Client: An arginine stands out among the many nonpolar residues at this site on my target, a phytase-like domain-containing protein from Hymenobacter.

Target sequence: MNGIEFHPDGYLLVAKTDDGSLFKVPLNAPATFTKIATSQNLVGIDGLSLQDVSTLYAVTNSQSKVYRLATTNAFADVAVTGTFETLPQFPTTLARRNDSETYVLYSNLDKLQAQTTPPVSAYTIIKLKFK

Starting 88-residue minibinder: MLSIEEIVELYFLVMDVLKKGKFNPENLIEKIEKIEDDGIYAYLFVFSFKGKIVFVEILIVTDKGEEPSYDEKKISIRFIINSSYKLQ

Folding the sequences together gives this model.
């Protein structure tokens, strides 16, 4: 799985869920992508939402958490500046309307991949409040 | 799985489809459905890309009462590669 977020400075932020890695991918030279350094275990990282040029919100599906990640060096590295529990258990992505409104999506794509219940009937969106 | 370069290629393909409002190009297999709730729009698409089936989940948040914007700054996208999905 790959969460993807556009950065206005001309790169993509790309997550790899399985190992918790996050990449900075220049749009004009994607082969020069770099791994974003972090000490935080981000296994399950999925949907991404950029608040501003230095602040990224990341869902971790298997951890049932949203991390707020901050950079001071254009995503050469990130530090955790906040966490939020995302009950129910398995969030997939998020989006922000503004600084105080964050919405988390719970898609049941595993049910769709098993061709059982249609995912539209199982989609849940909740609003999160950050401290 | 897809390489970083292939992920970027797919991203631009999806964004082009969204900006043109055409969800029936050669690569789009299926639009499964959407959730619309006053400024919150969620879509699930199935694409064929480089011989793989890719699920594309899109979440767009707008001001209440506004139509969805397909500006890349307003869109959250994730890709799921699943070669076991049965096509209709």
């Amino acid at each position: 799985m790959n969460g993807i977020e556009f950065h206005p400075d001309g790169y993509l932020l790309v997550a790899k869920t399985d190992d918790g890695s996050l990449f900075k991918v220049p749009l004009n030279a994607p082969a020069t992508f770099t791994k974003i350094a972090t000490s935080q275990n981000l296994v399950g990282i999925d949907g991404l939402s950029l608040q501003d040029v230095s602040t990224l919100y990341a869902v971790t599906n298997s951890q049932s958490k949203v991390y707020r990640l901050a950079t001071t060096n254009a995503f050469a590295d990130v530090a955790v500046t906040g966490t939020f529990e995302t009950l129910p258990q398995f969030p997939t992505t998020l989006a922000r309307r503004n600084d105080s409104e964050t919405y988390v999506l719970y898609s049941n794509l595993d049910k769709l991949q098993a061709q059982t219940t249609p995912p539209v009937s199982a989609y849940t969106i909740i609003k999160l409040k950050f401290k | 799985m897809l390489s970083i370069e292939e992920i970027v290629e797919l991203y631009f393909l999806v964004m082009d489809v969204l900006k043109k409002g055409k969800f029936n190009p050669e690569n789009l297999i299926e639009k499964i459905e959407k959730i619309e709730d006053d400024g919150i729009y969620a879509y699930l698409f199935v694409f064929s890309f480089k011989g793989k089936i890719v699920f594309v989940e899109i979440l767009i948040v707008t001001d209440k009462g506004e139509e969805p914007s397909y500006d890349e700054k307003k869109i959250s996208i994730r890709f799921i590669i699943n070669s076991s999905y049965k096509l209709q």

Consultant: Every structure here is computed rather than measured, as is every verdict on whether binding rises, falls or holds. Each mutant is compared with the parent sequence, the best binder so far.

Client: What do Ile35Val, in the binder's first strand, and Gly39Gln, in a loop, do?

Consultant: Predicted binding is about level, so neither stays. The old residues only graze target Ile125 and Arg97, and the new ones make no lasting contact, suggesting little was at stake.

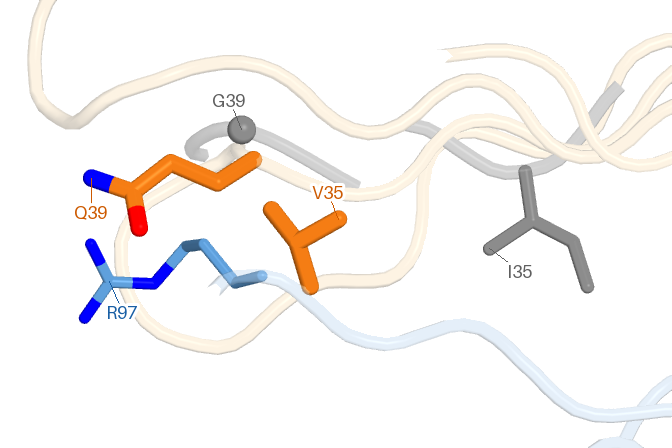
Ile35Val and Gly39Gln near target Arg97, with old side chains gray, new ones orange and target residues blue. Each close-up shows one of several predicted models, with close polar atoms joined by dashes; only those that persist from model to model count as bonds in the text.

Client: What about Val61Ala in the third strand, with Glu72Asp in a loop?

Consultant: The calculation has no preference, and the parent sequence stands. Though smaller, alanine keeps valine's contact with target Arg97 and adds Ala95. Aspartate, like glutamate, rests against target Phe6.

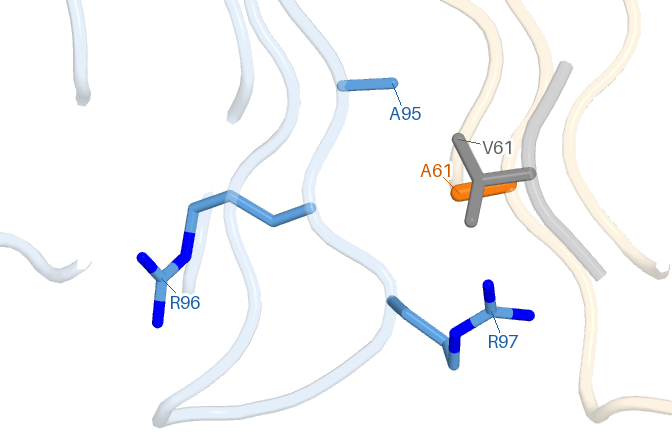
Val61Ala with target Ala95, Arg96 and Arg97.

Client: And Phe12Arg, in the first helix, with Ile35Phe?

Consultant: This mutant outperforms in silico and becomes the parent sequence. Where phenylalanine leaned on target Leu27, arginine hydrogen-bonds to its backbone, plausibly a better use of that spot. Binder Phe35 has no stable contact in this model, but neither replacement can be credited alone.

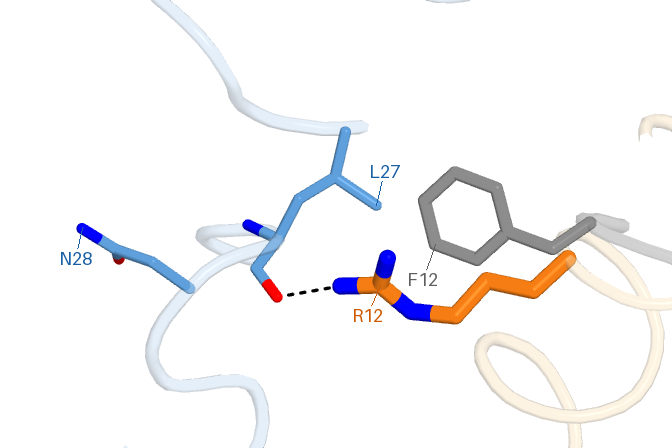
Phe12Arg with target Leu27 and Asn28.

Client: How do Glu5Met, in that helix, and Tyr85Glu, near the tail, compare?

Consultant: They tie in silico and are dropped. Methionine extends glutamate's contact with target Ala31 to Pro30, while position 85 loses a faint touch on target Leu112 and Gln115. Both changes may be too peripheral to matter.

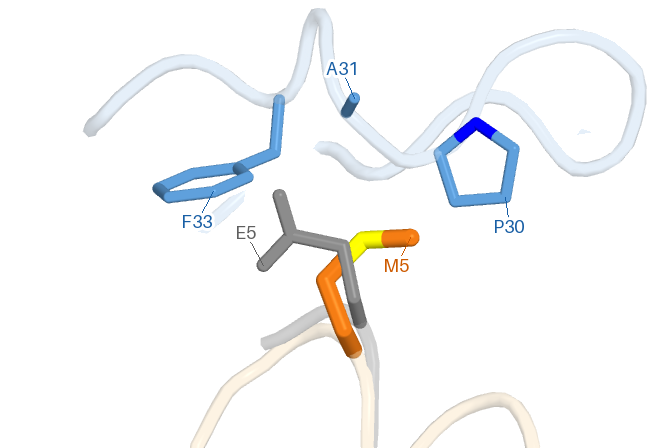
Glu5Met with target Pro30, Ala31 and Phe33.

Client: What of Leu59Ile and Ile77Leu, in the third and fourth strands?

Consultant: The calculation favors them, and both carry forward. Position 59 shifts from target Leu94, Ala95 and Leu105 to Thr93 and Ala95. Position 77 keeps its backbone hydrogen bonding with target Ile4. These isomers may simply fit better, though the contacts don't show why.

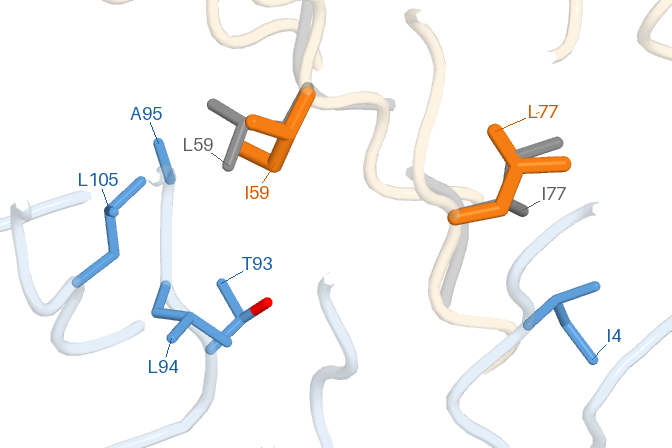
Leu59Ile and Ile77Leu with target Ile4, Thr93, Leu94, Ala95 and Leu105.

Client: Suppose we take Glu57Asp in the third strand and Lys73Ala in a loop?

Consultant: That is a poorer predicted binder, so we discard it. Glutamate hydrogen-bonds to target Ser107 and Tyr123, whereas the shorter aspartate reaches only Tyr123. Alanine gives up lysine's packing against target Phe6 and Pro8. Either loss of reach could be responsible.

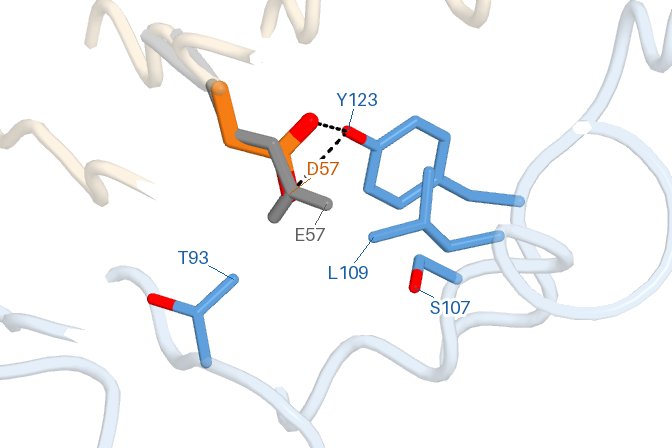
Glu57Asp with target Thr93, Ser107, Leu109 and Tyr123.

Client: And Lys64Ala, in a loop, with Ser76Val, in the fourth strand?

Consultant: The pair underperforms in silico and is set aside. Alanine relieves lysine's like-charge proximity to target Arg97 but forfeits a salt bridge with Glu101. Valine touches target Ala95 yet, lacking a hydroxyl, loses serine's hydrogen bonds to Glu5 and the Leu48 backbone. The polar losses probably outweigh the gains.

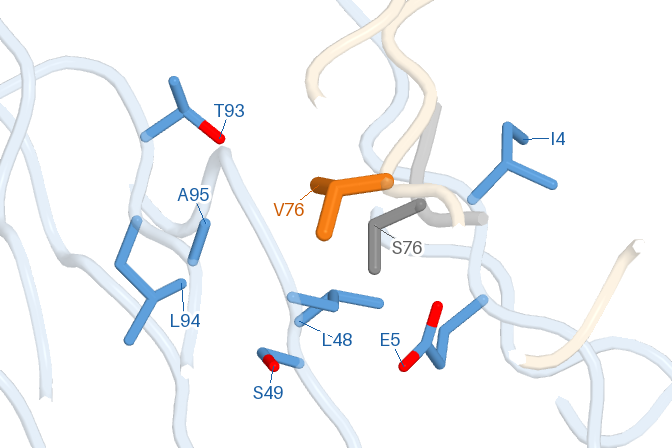
Ser76Val with target Glu5, Leu48 and Ala95.

Client: How about Tyr43Arg, in the second strand, with Glu72Leu?

Consultant: These are disfavored by the calculation and not kept. Position 43 loses its backbone hydrogen bond to target Tyr123, while leucine meets target Phe6 as glutamate did. Binder Lys64 also loses its salt bridge, hinting at a wider shift.

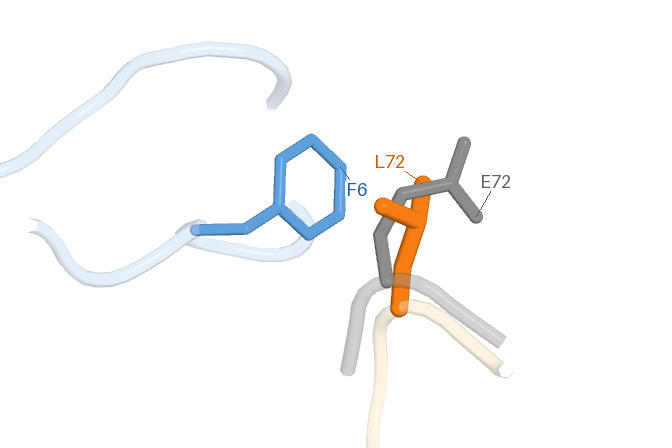
Glu72Leu with target Phe6.

Client: What happens with Ala42Thr, in the second strand, and Lys86Glu, near the tail?

Consultant: Little changes in predicted binding, so the parent sequence remains. Threonine trades alanine's contact with target Tyr123 for Ile125, and position 86 loses a backbone hydrogen bond to target Gln115. A new bond from binder Lys34 to the target's Tyr123 backbone may compensate.

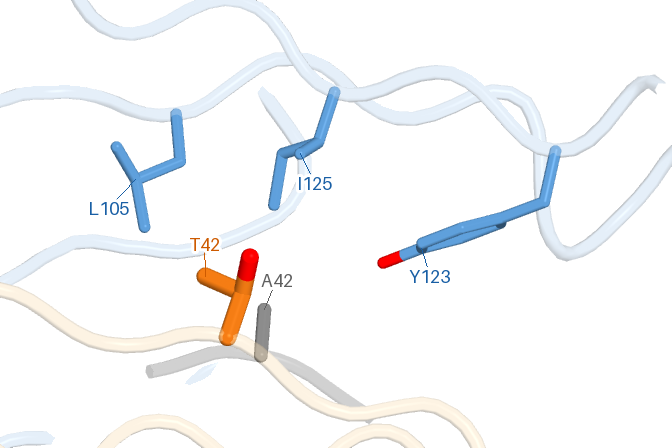
Ala42Thr with target Leu105, Tyr123 and Ile125.

Client: And Leu44Arg with Ile80Glu, in the second and fourth strands?

Consultant: The calculation rates them about even, and neither is adopted. Both still lie against target Leu109, and position 80 against Met1, presumably through their nonpolar stems. Arginine adds hydrogen bonds to the target backbone at Ser107 and Ser121, but binder Glu57 loses its bond to Ser107.

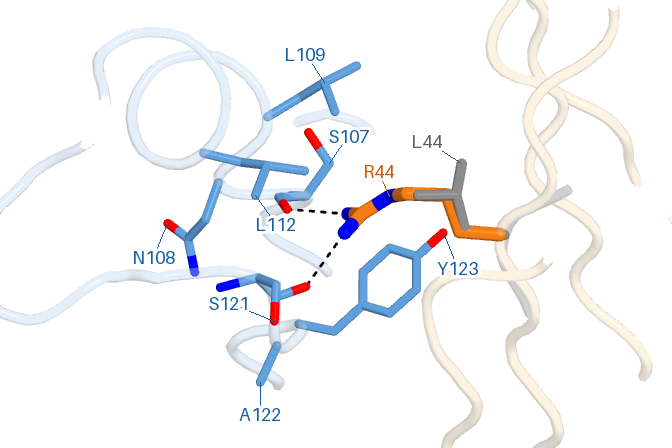
Leu44Arg with target Ser107, Leu109 and Ser121.

Client: What about Lys34Leu, in the first strand, with Glu72Pro?

Consultant: This is a better predicted binder and takes over as the parent sequence. Lysine had no persistent partner, but leucine settles against target Tyr123, as binder Phe35 now does too. Proline keeps the contact with target Phe6. Covering the tyrosine ring and stiffening the loop could both help.

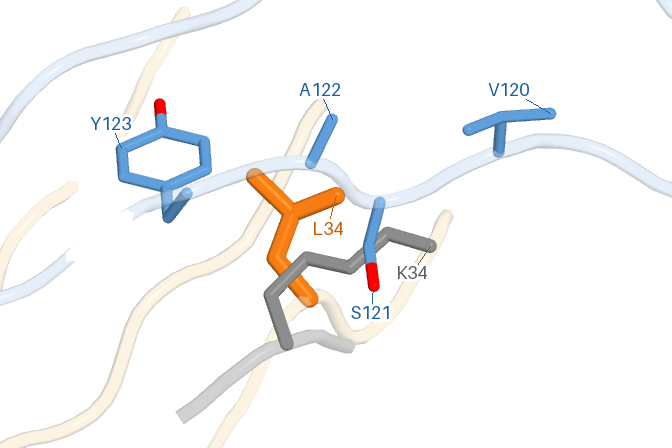
Lys34Leu with target Val120, Ser121, Ala122 and Tyr123.

Client: How does Glu57Ile fare with Phe79Arg, in the fourth strand?

Consultant: It underperforms by a wide margin in silico and is rejected. Isoleucine contacts target Leu105 and Tyr123 but cannot make glutamate's hydrogen bond to the tyrosine. Arginine keeps the backbone pairing with target Asn2 and adds a hydrogen bond there, yet abandons phenylalanine's packing on Ile4. Each position seems to get the opposite of the chemistry it needs.

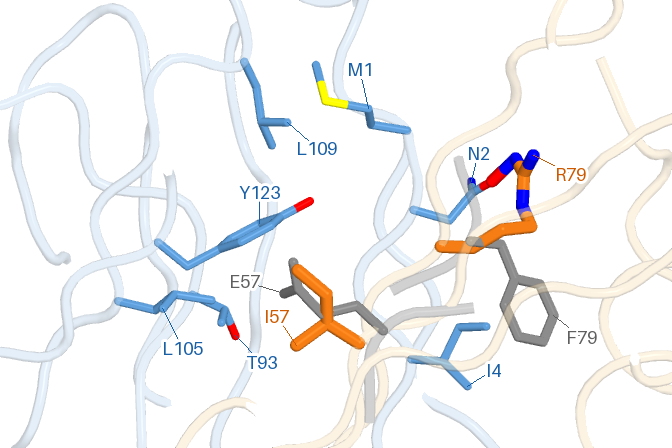
Phe79Arg and Glu57Ile with target Asn2, Ile4, Leu105 and Tyr123.

Client: And Arg12Pro with Pro72Leu?

Consultant: The calculation disfavors both together, leaving the parent sequence intact. Proline at 12 loses the hydrogen bond to target Leu27 and may distort the helix. Leucine still meets target Phe6, but neighboring binder Lys73 slips off target Pro8.

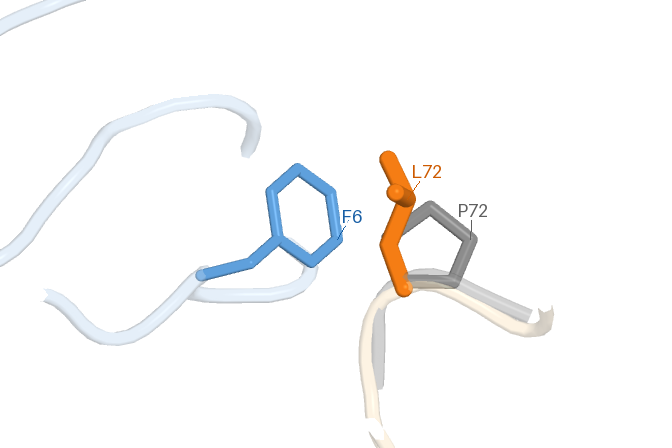
Pro72Leu with target Phe6.

Client: What do Leu44Trp and, in the fourth strand, Ile75Phe give?

Consultant: They give a poorer predicted binder, which we drop. Tryptophan covers target Leu109 and Leu112, where leucine now only brushes Leu112, and position 75 skims target Glu5 either way. Those contacts don't explain the decline, though binder Lys64 again loses its salt bridge.

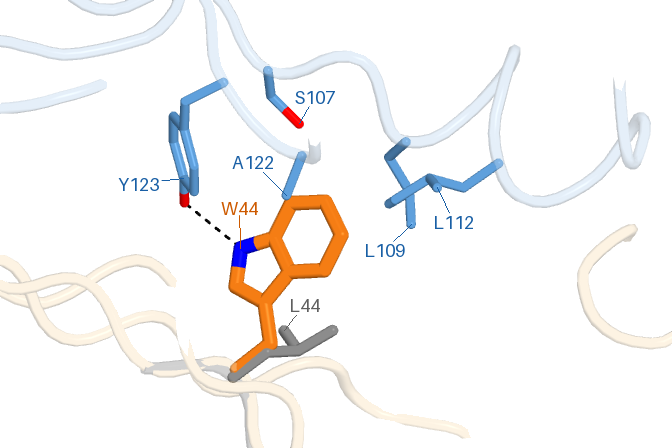
Leu44Trp with target Leu109, Leu112 and Tyr123.

Client: How about Phe55Ile, in the third strand, with Leu77Phe?

Consultant: This mutant is strongly disfavored by the calculation and goes no further. Isoleucine loses the ring's contacts with target Leu109 and Gln113, merely grazing Leu112. Phenylalanine at 77 retains the backbone pairing with target Ile4 and also packs against it. Uncovering the target helix is a plausible cost, though added bulk at 77 could contribute.

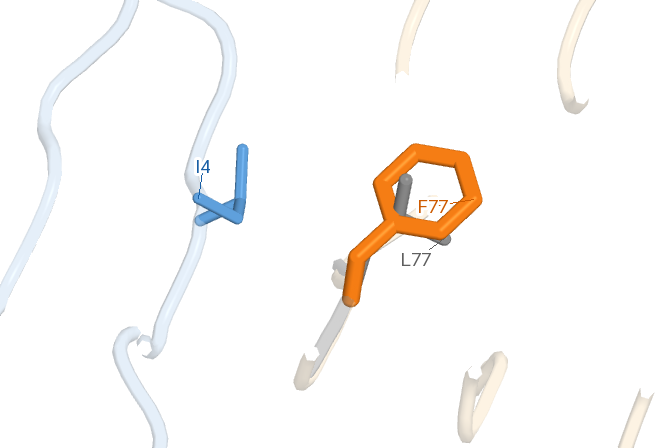
Leu77Phe with target Ile4.

Client: And Leu34Phe with Phe35Ile?

Consultant: The mutant underperforms in silico, so the parent sequence holds. Position 34 touches target Tyr123 either way. At 35, phenylalanine spans target Leu105, Tyr123 and Ile125, while isoleucine reaches only Tyr123, suggesting the ring is more useful there than at 34.

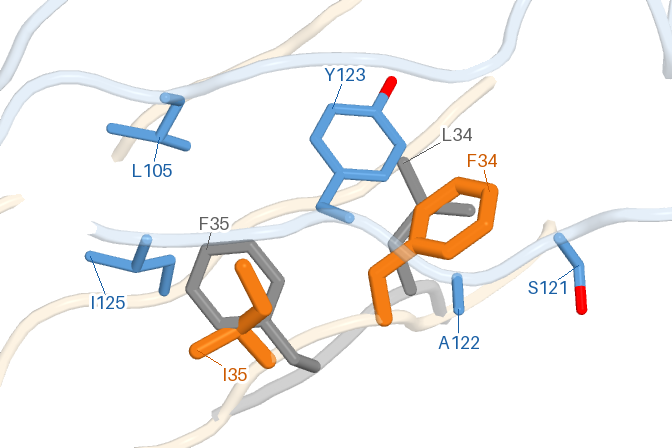
Phe35Ile and Leu34Phe with target Leu105, Tyr123 and Ile125.

Client: Which design is best overall?

Consultant: The one carrying Phe12Arg, Lys34Leu, Ile35Phe, Leu59Ile, Glu72Pro and Ile77Leu. It is a far better predicted binder than the start, with a confidently modelled interface.

Final sequence: MLSIEEIVELYRLVMDVLKKGKFNPENLIEKIELFEDDGIYAYLFVFSFKGKIVFVEIIIVTDKGEEPSYDPKKISLRFIINSSYKLQ

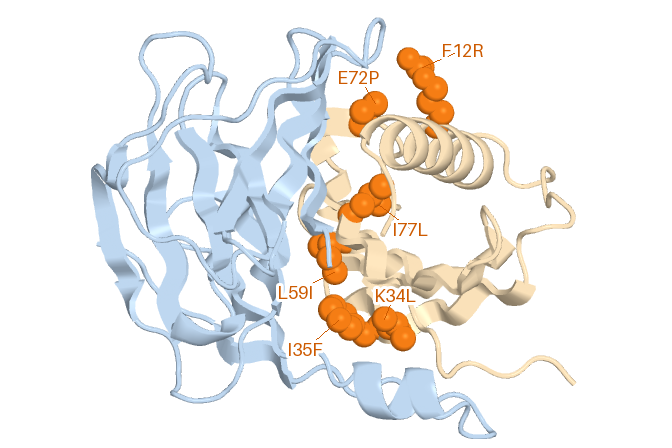
The final complex, with the target pale blue, the binder pale orange and side chains that differ from the start as orange spheres.

Client: So what does this target want?

Consultant: The predictions favor a binder strand whose backbone pairs with target Asn2 and Ile4 through positions 79 and 77, with phenylalanine at 79 and leucine at 77. They also favor nonpolar cover: binder Leu34 and Phe35 over target Tyr123, Ile59 against Leu105, and Phe55 on Leu109 and Gln113. Binder Pro72 and Lys73 meet target Phe6.

Around these, they favor polar side chains with the right reach: binder Arg12 to the target's Leu27 backbone, Glu57 to Tyr123, Lys64 to Glu101 and Ser76 to Glu5. Binder Arg78, never varied, forms a salt bridge with target Asp46.

Mutants that remove the rings at 35, 55 or 79, shorten or strip those polar groups, put proline in the first helix, or add aromatic bulk at 44, 75 or 77 are poorer predicted binders. Since replacements come in pairs, each single-position preference remains an inference.